Swaps in an antibody Fv against a Paenibacillus WGR domain-containing protein

The starting design is an antibody Fv modelled against a largely helical patch of a WGR domain-containing protein from Paenibacillus. All structures and binding effects described here are computed, not measured.

Target sequence (possibly a single domain of the protein): MMTIRHSIACDGSDVLVRETGLRSFEVSIQARINPLGKGNVLETFAGLEEAVAAAEHFCKLHAAAKEQGYHLEEGYFVKVDKPKHHVGRLLQERKSPDDLAALLLAQI

Starting design: VH: QVQLQQPGAELVKPGASVKLSCKASGYDISTLTIHWVKQRPGRGLEWIGRIFPVIAYVAYNEKFKSKATLQVDKPSSTAYMQLSSLTSEDSAVYYCARQDLRRPSPFDYWGQGTTLTVSS VL: QAVVTQESALTTSPGETVTLTCRSSTGAVAEDHHANWVQEKPDHLFTGLIGGTSIRTPGVPARFSGSLIGDKAALTITGGQTEDEAIYFCALRFNDQNVFGGGTKLTVL

Structure prediction before any mutation:
């Protein structure tokens, strides 16, 4: 049974933390203009506090990637002719927005 | 040839705000990170925060989150730090320093510091 | 809320090798802490020496080297010189934060 434990408004979408089981907390993104959509899972965490921090952090990472011409597609930041970047891994690593932007700028 | 230029001194009254400047030359200020650092005698260095102008990203030391605001004016190649609600605890020398986050790197260039005196 | 600790003072002589250390209250210092070493000389003259644990700023003399030794970051000055008398700060990165150590006053006699 999924229970919403946290929600953040993020650039036309909501980032949700859902409790999906014992020590299982799912961070997902759902468009506000499509309330019937299921959204996309970004990552799962064992702790609520960790998942909430990741949800808050995602909005900053998304803004940094978007400024560099990336968009979110199926849990990845993607841009034509560039390597994909797995959002769940970035959240697990606690990649800072400017570290992400610097990484994206350095790619050939 | 890279330089970060700061005014030598600022004198302000308690309760006021001040905007400290750091003018970059010899590189494009928008491409690299500027850090701000506070130094008081006997208290070493305190990291205040950093700004990455490309994405307008700012990270703050939690201690300074409600005290400092970091900005960059790209046309003038100048970074700014505004300090609000000044008290005597804010009297210090403040430095800006550059770092390239695209790879592991030093804080390679430092300004000469601005001595801020908060005096009634 | 990490605390970064350095020796408060060290004394060396010209030609000797000296090692300054940088300890974290959170545990062992690792590569992802991106240890930075900064030299302060009189009149607030700051020079970045080392970043990313071991990467020397171009133009910094080769006698300065950075490494990890045991649980600490280290700055080693091989064959120290009188002009190396200064205060040396380390900084460690913890996620989105940077924390400076208290600084080591190096005296060269």
């Amino acid at each position: 049974m999924m229970t919403i434990r946290h929600s953040i408004a993020c650039d036309g979408s909501d980032v949700l933390v859902r409790e999906t089981g014992l020590r299982s907390f799912e961070v997902s993104i759902q468009a506000r203009i499509n309330p019937l959509g299921k959204g996309n899972v970004l990552e799962t965490f064992a702790g609520l506090e960790e998942a909430v921090a990741a949800a808050e952090h995602f909005c900053k990472l998304h803004a940094a990637a978007k400024e560099q011409g990336y968009h979110l597609e199926e849990g990845y930041f993607v841009k034509v002719d560039k390597p994909k970047h797995h959002v769940g891994r970035l959240l697990q690593e606690r990649k800072s927005p400017d570290d992400l932007a610097a990484l994206l700028l350095a790619q050939i | 040839q890279v330089q970060l230029q700061q005014p030598g001194a600022e004198l302000v009254k308690p309760g006021a705000s001040v905007k400290l400047s750091c003018k970059a030359s010899g590189y494009d200020i928008s491409t690299l990170t500027i850090h701000w650092v506070k130094q008081r005698p006997g208290r070493g260095l305190e990291w205040i925060g950093r700004i990455f102008p490309v994405i307008a990203y700012v990270a703050y030391n939690e201690k300074f989150k409600s005290k400092a605001t970091l900005q960059v004016d790209k046309p003038s190649s100048t970074a700014y730090m505004q300090l609000s609600s000044l008290t005597s605890e804010d009297s210090a020398v403040y430095y800006c320093a550059r770092q390239d986050l695209r790879r592991p790197s030093p804080f390679d260039y430092w300004g000469q510091g601005t001595t801020l005196t908060v005096s009634s | 809320q990490a605390v970064v600790t350095q020796e408060s003072a060290l004394t060396t002589s010209p030609g000797e090798t000296v090692t300054l250390t940088c300890r974290s209250s959170t545990g062992a210092v690792a590569e992802d802490h991106h240890a930075n070493w900064v030299q302060e000389k009189p009149d607030h003259l700051f020079t970045g020496l080392i970043g990313g644990t071991s990467i020397r700023t171009p133009g910094v003399p080769a006698r300065f080297s950075g490494s990890l030794i045991g649980d600490k970051a280290a700055l080693t000055i091989t064959g120290g010189q009188t002009e190396d008398e200064a205060i040396y700060f380390c900084a460690l990165r913890f996620n989105d934060q940077n924390v400076f150590g208290g600084g080591t006053k190096l005296t060269v006699l």

Numbering is sequential along each chain, and binder residues are marked heavy or light. The Fv sits over two acidic target residues, with salt bridges from heavy R50 to target D98 and from light R93 to target D99. Heavy F52, I55 and Y57 in CDR-H2 gather around target D98, while heavy L101 and R102 in CDR-H3 rest against target D98 and A102, respectively. Light D96 lies near the like charge of target D98.

1. The first round pairs heavy T31V with heavy I55V and comes out ahead in the prediction. Heavy 31, in CDR-H1, has no lasting contact before or after. The shorter heavy V55 keeps target A64 and D98 but gives up E67, P97 and A101, and heavy V54 gains a backbone hydrogen bond to target Q68. Less bulk may let the loop settle differently, though neither swap is isolated. Both are carried forward.

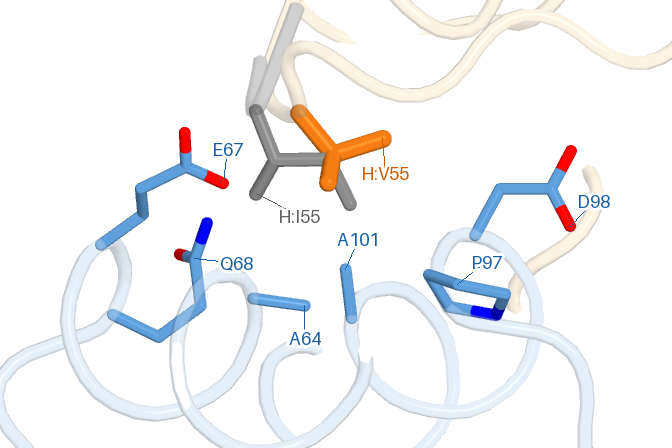
Heavy I55V near target A64, D98 and A101, with the old side chain gray, the new one orange and target residues blue. Dashes in these pictures mark polar contacts in a single prediction; the text counts only contacts that most of the models share.

2. Heavy F52I falls far behind the running best in the prediction. The phenylalanine lies across target D98, A101, A102 and L105, whereas the variant has no reliable placement. Isoleucine is also hydrophobic, so the loss probably concerns shape: a branched chain cannot supply a ring's broad face.

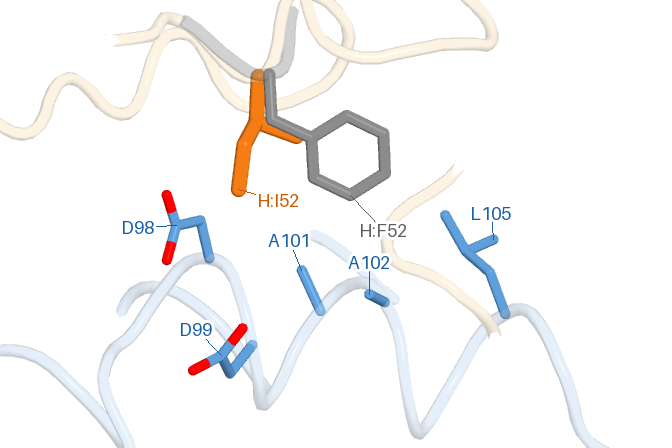
Heavy F52I, overlaid on the earlier pose, with target D98, A101, A102 and L105.

3. Heavy L101K with light R93H is computed to be strongly unfavorable. The leucine touches target D98 and the arginine pairs with target D99, but the variant's position is uncertain. Histidine, shorter and mostly neutral, probably cannot maintain that salt bridge, although the lysine may share responsibility.

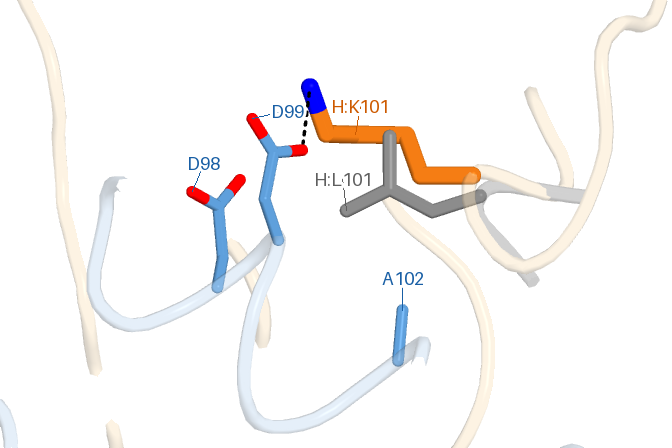
Heavy L101K beside target D98, D99 and A102.

4. Combining heavy Y57K and light D96T puts the design far behind in the prediction. Beforehand, the tyrosine covers target P97 and D98, and the aspartate only grazes target S96. Afterward, no dependable pose emerges. Aromatic rings sit well against proline, so losing one may matter, but the two effects cannot be separated.

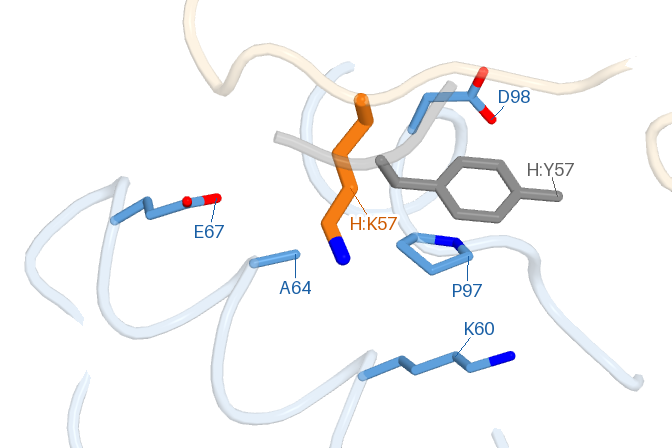
Heavy Y57K, superimposed on the earlier pose, near target K60, P97 and D98.

5. Heavy F52Y is computed to be favorable and joins the running best. The pose shifts, and the ring now meets target P97 and D98, leaving A101, A102 and L105. Hydrogen bonds appear from heavy T33 to target D98 and from heavy R50 to target S96. Heavy V54 trades target Q68 and L105 for E67, and heavy V55 loses target D98. Tyrosine keeps the ring while adding polarity, which may suit this acidic patch. Its hydroxyl has no evident partner, so the gain may come from the rearrangement.

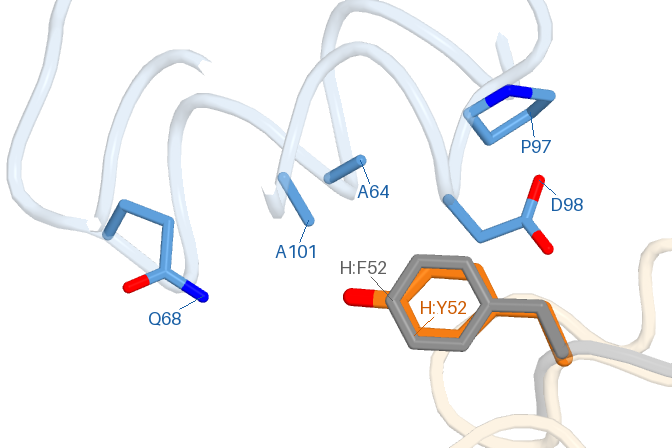
Heavy F52Y with target P97, D98 and A101, the old binder overlaid on the new pose.

6. Heavy Y57W together with light D96Q comes out far behind in the prediction. In the running best, heavy Y57 rests on target S96 and P97, and light D96 brushes target S96. The variant cannot be placed with confidence, and these contacts do not reveal whether the larger ring or the lost charge is responsible.

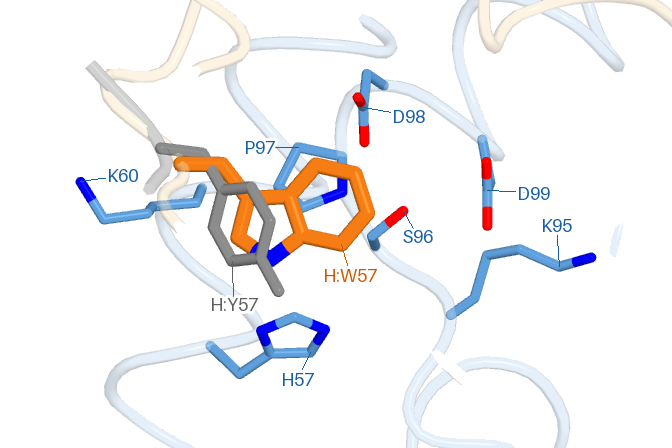
Heavy Y57W, set on the earlier pose, beside target S96, P97 and D98.

7. Heavy D28P together with heavy Y57W comes out ahead in the prediction, and both swaps are kept. The tryptophan retains target S96 and P97 and extends to D98. Heavy 28 makes no stable contact in either form, but nearby heavy S30 now touches target E67 and forms a backbone hydrogen bond to Q68, while heavy V31 reaches target L105. Heavy R50 loses its hydrogen bond to target S96. Proline may stiffen CDR-H1 as the larger ring adds coverage, though neither earns sole credit. Since tryptophan is tolerated here, light D96Q becomes the likelier problem in round 6.

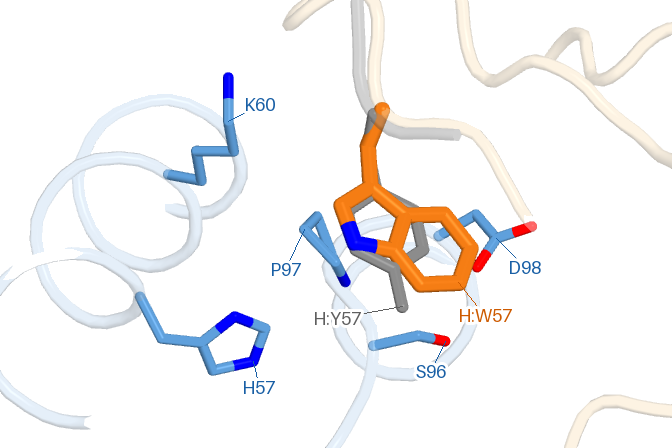
Heavy Y57W alongside target K60, S96, P97 and D98.

8. With heavy V54A and heavy P104L, the design comes out behind in the prediction. Valine's contact with target E67 dwindles to a graze with alanine, and the leucine only skims target A102, where proline had no regular contact. Heavy S30 and V31 also lose their hold on target E67, Q68 and L105. Heavy V54 may help support this edge of the interface, or removing the proline may reshape CDR-H3.

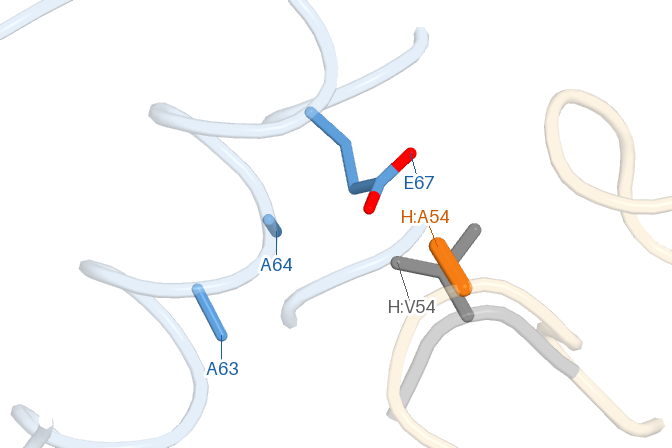
Heavy V54A next to target A63, A64 and E67.

9. The pairing of heavy R50Q and heavy W57M is computed to be highly unfavorable. It removes the charge that meets target D98 and the ring that covers target S96, P97 and D98, leaving no trustworthy pose. Glutamine cannot form a salt bridge and methionine offers no flat face, so either could explain the drop.

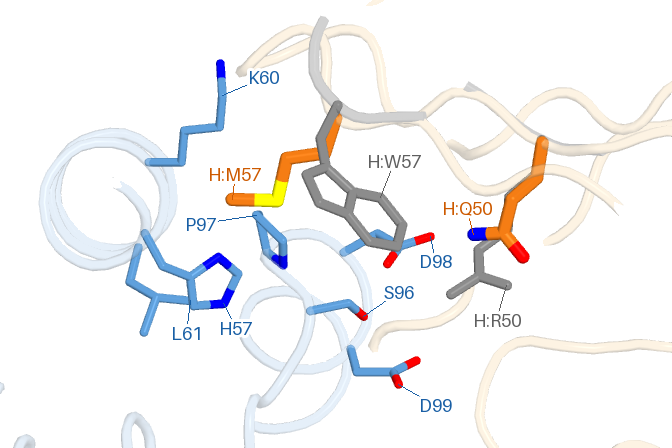
Heavy W57M and R50Q, overlaid on the earlier pose, around target S96, P97 and D98.

10. Heavy Y52P plus heavy L101F lands far behind in the prediction. The tyrosine now contacts target P97, D98 and A101, and the leucine target D98 and A102, but the variant's contacts are unresolved. Proline removes the ring and may distort CDR-H2, while phenylalanine may crowd the leucine's space.

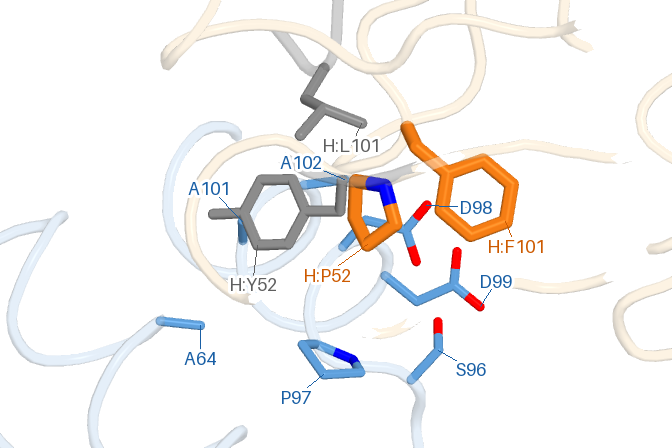
Heavy L101F and Y52P, placed on the earlier pose, with target P97, D98, A101 and A102.

11. Heavy L32I comes out about level in the prediction, so the running best keeps leucine. Neither side chain consistently touches the target, which may be why exchanging these similar hydrophobic residues matters so little.

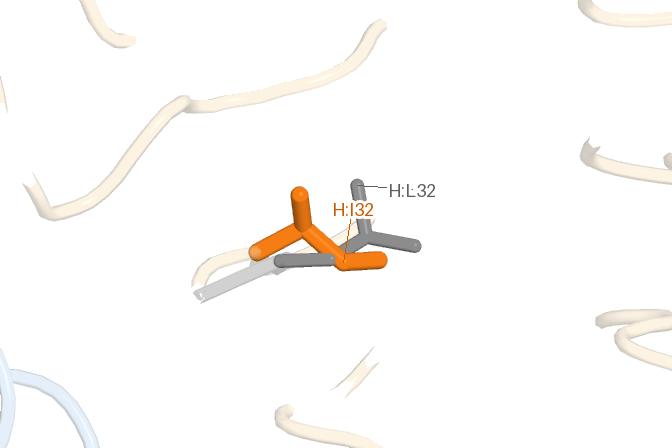
Heavy L32I, with no target residue near enough to draw.

12. Heavy T33E with light R93N is computed to be very unfavorable. Threonine hydrogen-bonds to target D98 and arginine bridges to target D99, while the variant has no well-defined pose. Adding a negative charge and removing a positive one beside these aspartates plausibly works against both interactions.

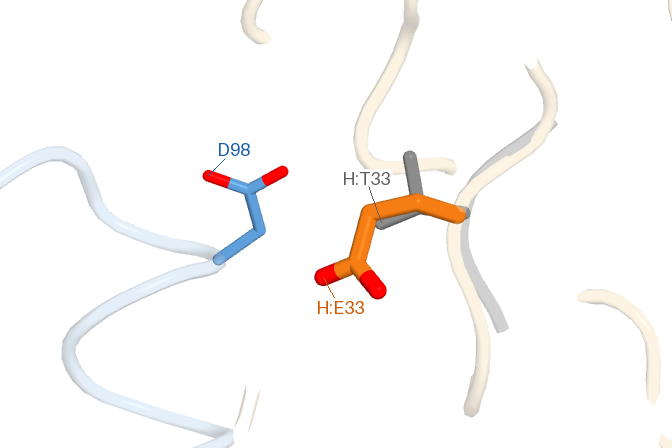
Heavy T33E, superimposed on the earlier pose, beside target D98.

13. The prediction puts heavy R50A with heavy Y52K far behind. The original residues supply the salt bridge to target D98 and the ring against target P97, D98 and A101. No convincing arrangement replaces them, suggesting that a nearby lysine cannot make up for both losses, even with net charge preserved.

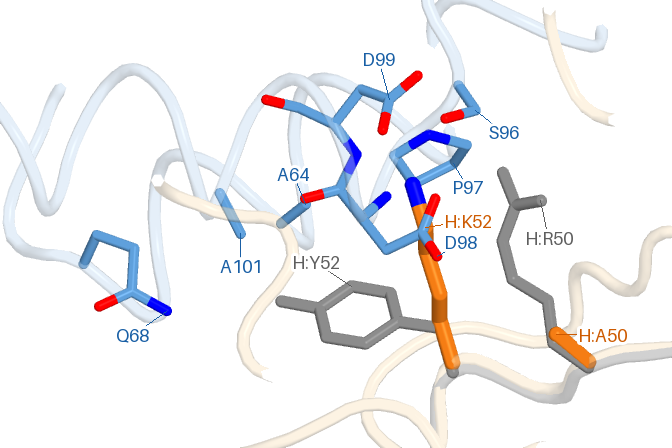
Heavy Y52K and R50A, set on the earlier pose, near target P97, D98 and A101.

14. Heavy T33K combined with heavy R102S is computed to be sharply unfavorable. The threonine's hydrogen bond to target D98 and the arginine's contact with target L105 give way to an uncertain pose. Lysine may be too long despite its complementary charge, or serine too short to reach the leucine.

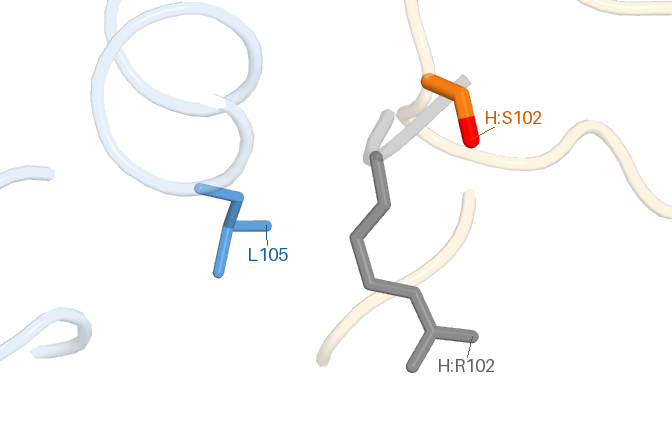
Heavy R102S beside target L105.

15. Heavy S30L comes out far behind in the prediction. Serine fits against target E67 and makes a backbone hydrogen bond to target Q68, but the leucine variant finds no reliable seat. A bulky nonpolar side chain may keep the backbone from approaching this polar edge.

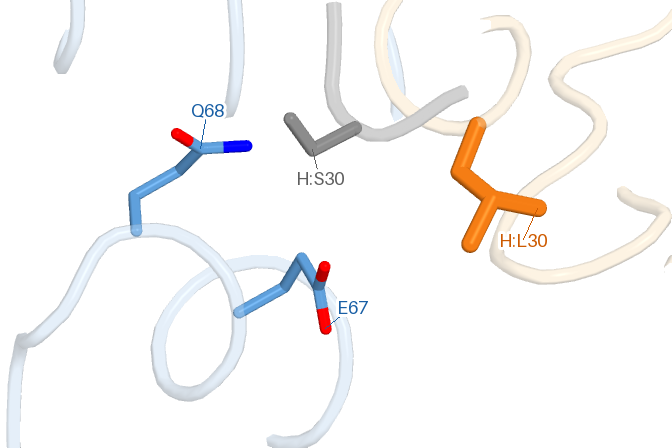
Heavy S30L, overlaid on the earlier pose, with target E67 and Q68.

The overall best is the design from round 7, carrying heavy D28P, T31V, F52Y, I55V and Y57W. It comes out far ahead of the start in the prediction, with a confidently modelled interface.

Final design: VH: QVQLQQPGAELVKPGASVKLSCKASGYPISVLTIHWVKQRPGRGLEWIGRIYPVVAWVAYNEKFKSKATLQVDKPSSTAYMQLSSLTSEDSAVYYCARQDLRRPSPFDYWGQGTTLTVSS VL: QAVVTQESALTTSPGETVTLTCRSSTGAVAEDHHANWVQEKPDHLFTGLIGGTSIRTPGVPARFSGSLIGDKAALTITGGQTEDEAIYFCALRFNDQNVFGGGTKLTVL

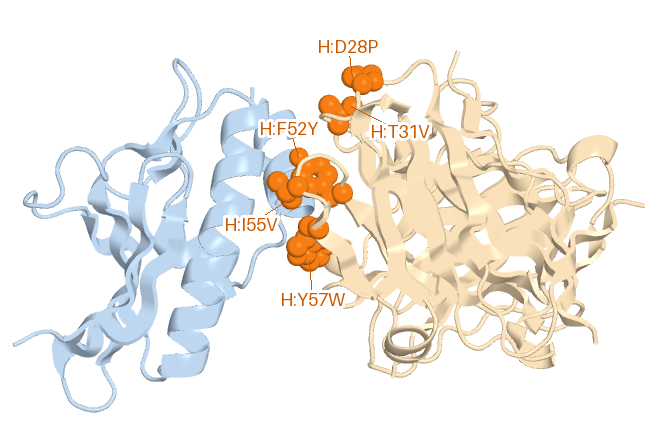
The whole final complex, with the target pale blue, the binder pale orange and side chains that differ from the start as orange spheres.

The predictions favor a binder that answers target D98 and D99 with arginines at heavy 50 and light 93, supported by a small hydrogen-bond donor at heavy 33. Around target P97 and D98 they favor aromatic rings, with tyrosine at heavy 52 and tryptophan at heavy 57. Compact residues line the neighboring edge: heavy S30 and V54 meet target E67, and heavy V55 ends up against target K60, A63 and P97. Heavy L101 covers target D98 and A102, while heavy V31 and R102 lie against target L105.

Single swaps argue most directly against replacing the ring at heavy 52 with a branched chain or putting a bulky hydrophobic residue at heavy 30. Paired swaps argue less certainly against removing the salt-bridging arginines, placing long charged residues at heavy 33, shrinking heavy V54, dropping the ring at heavy 57, or changing heavy L101 or R102. The predictions also favor leaving light D96 alone: it ends up near the like charge of target D99, yet both designs that replace it fall far behind.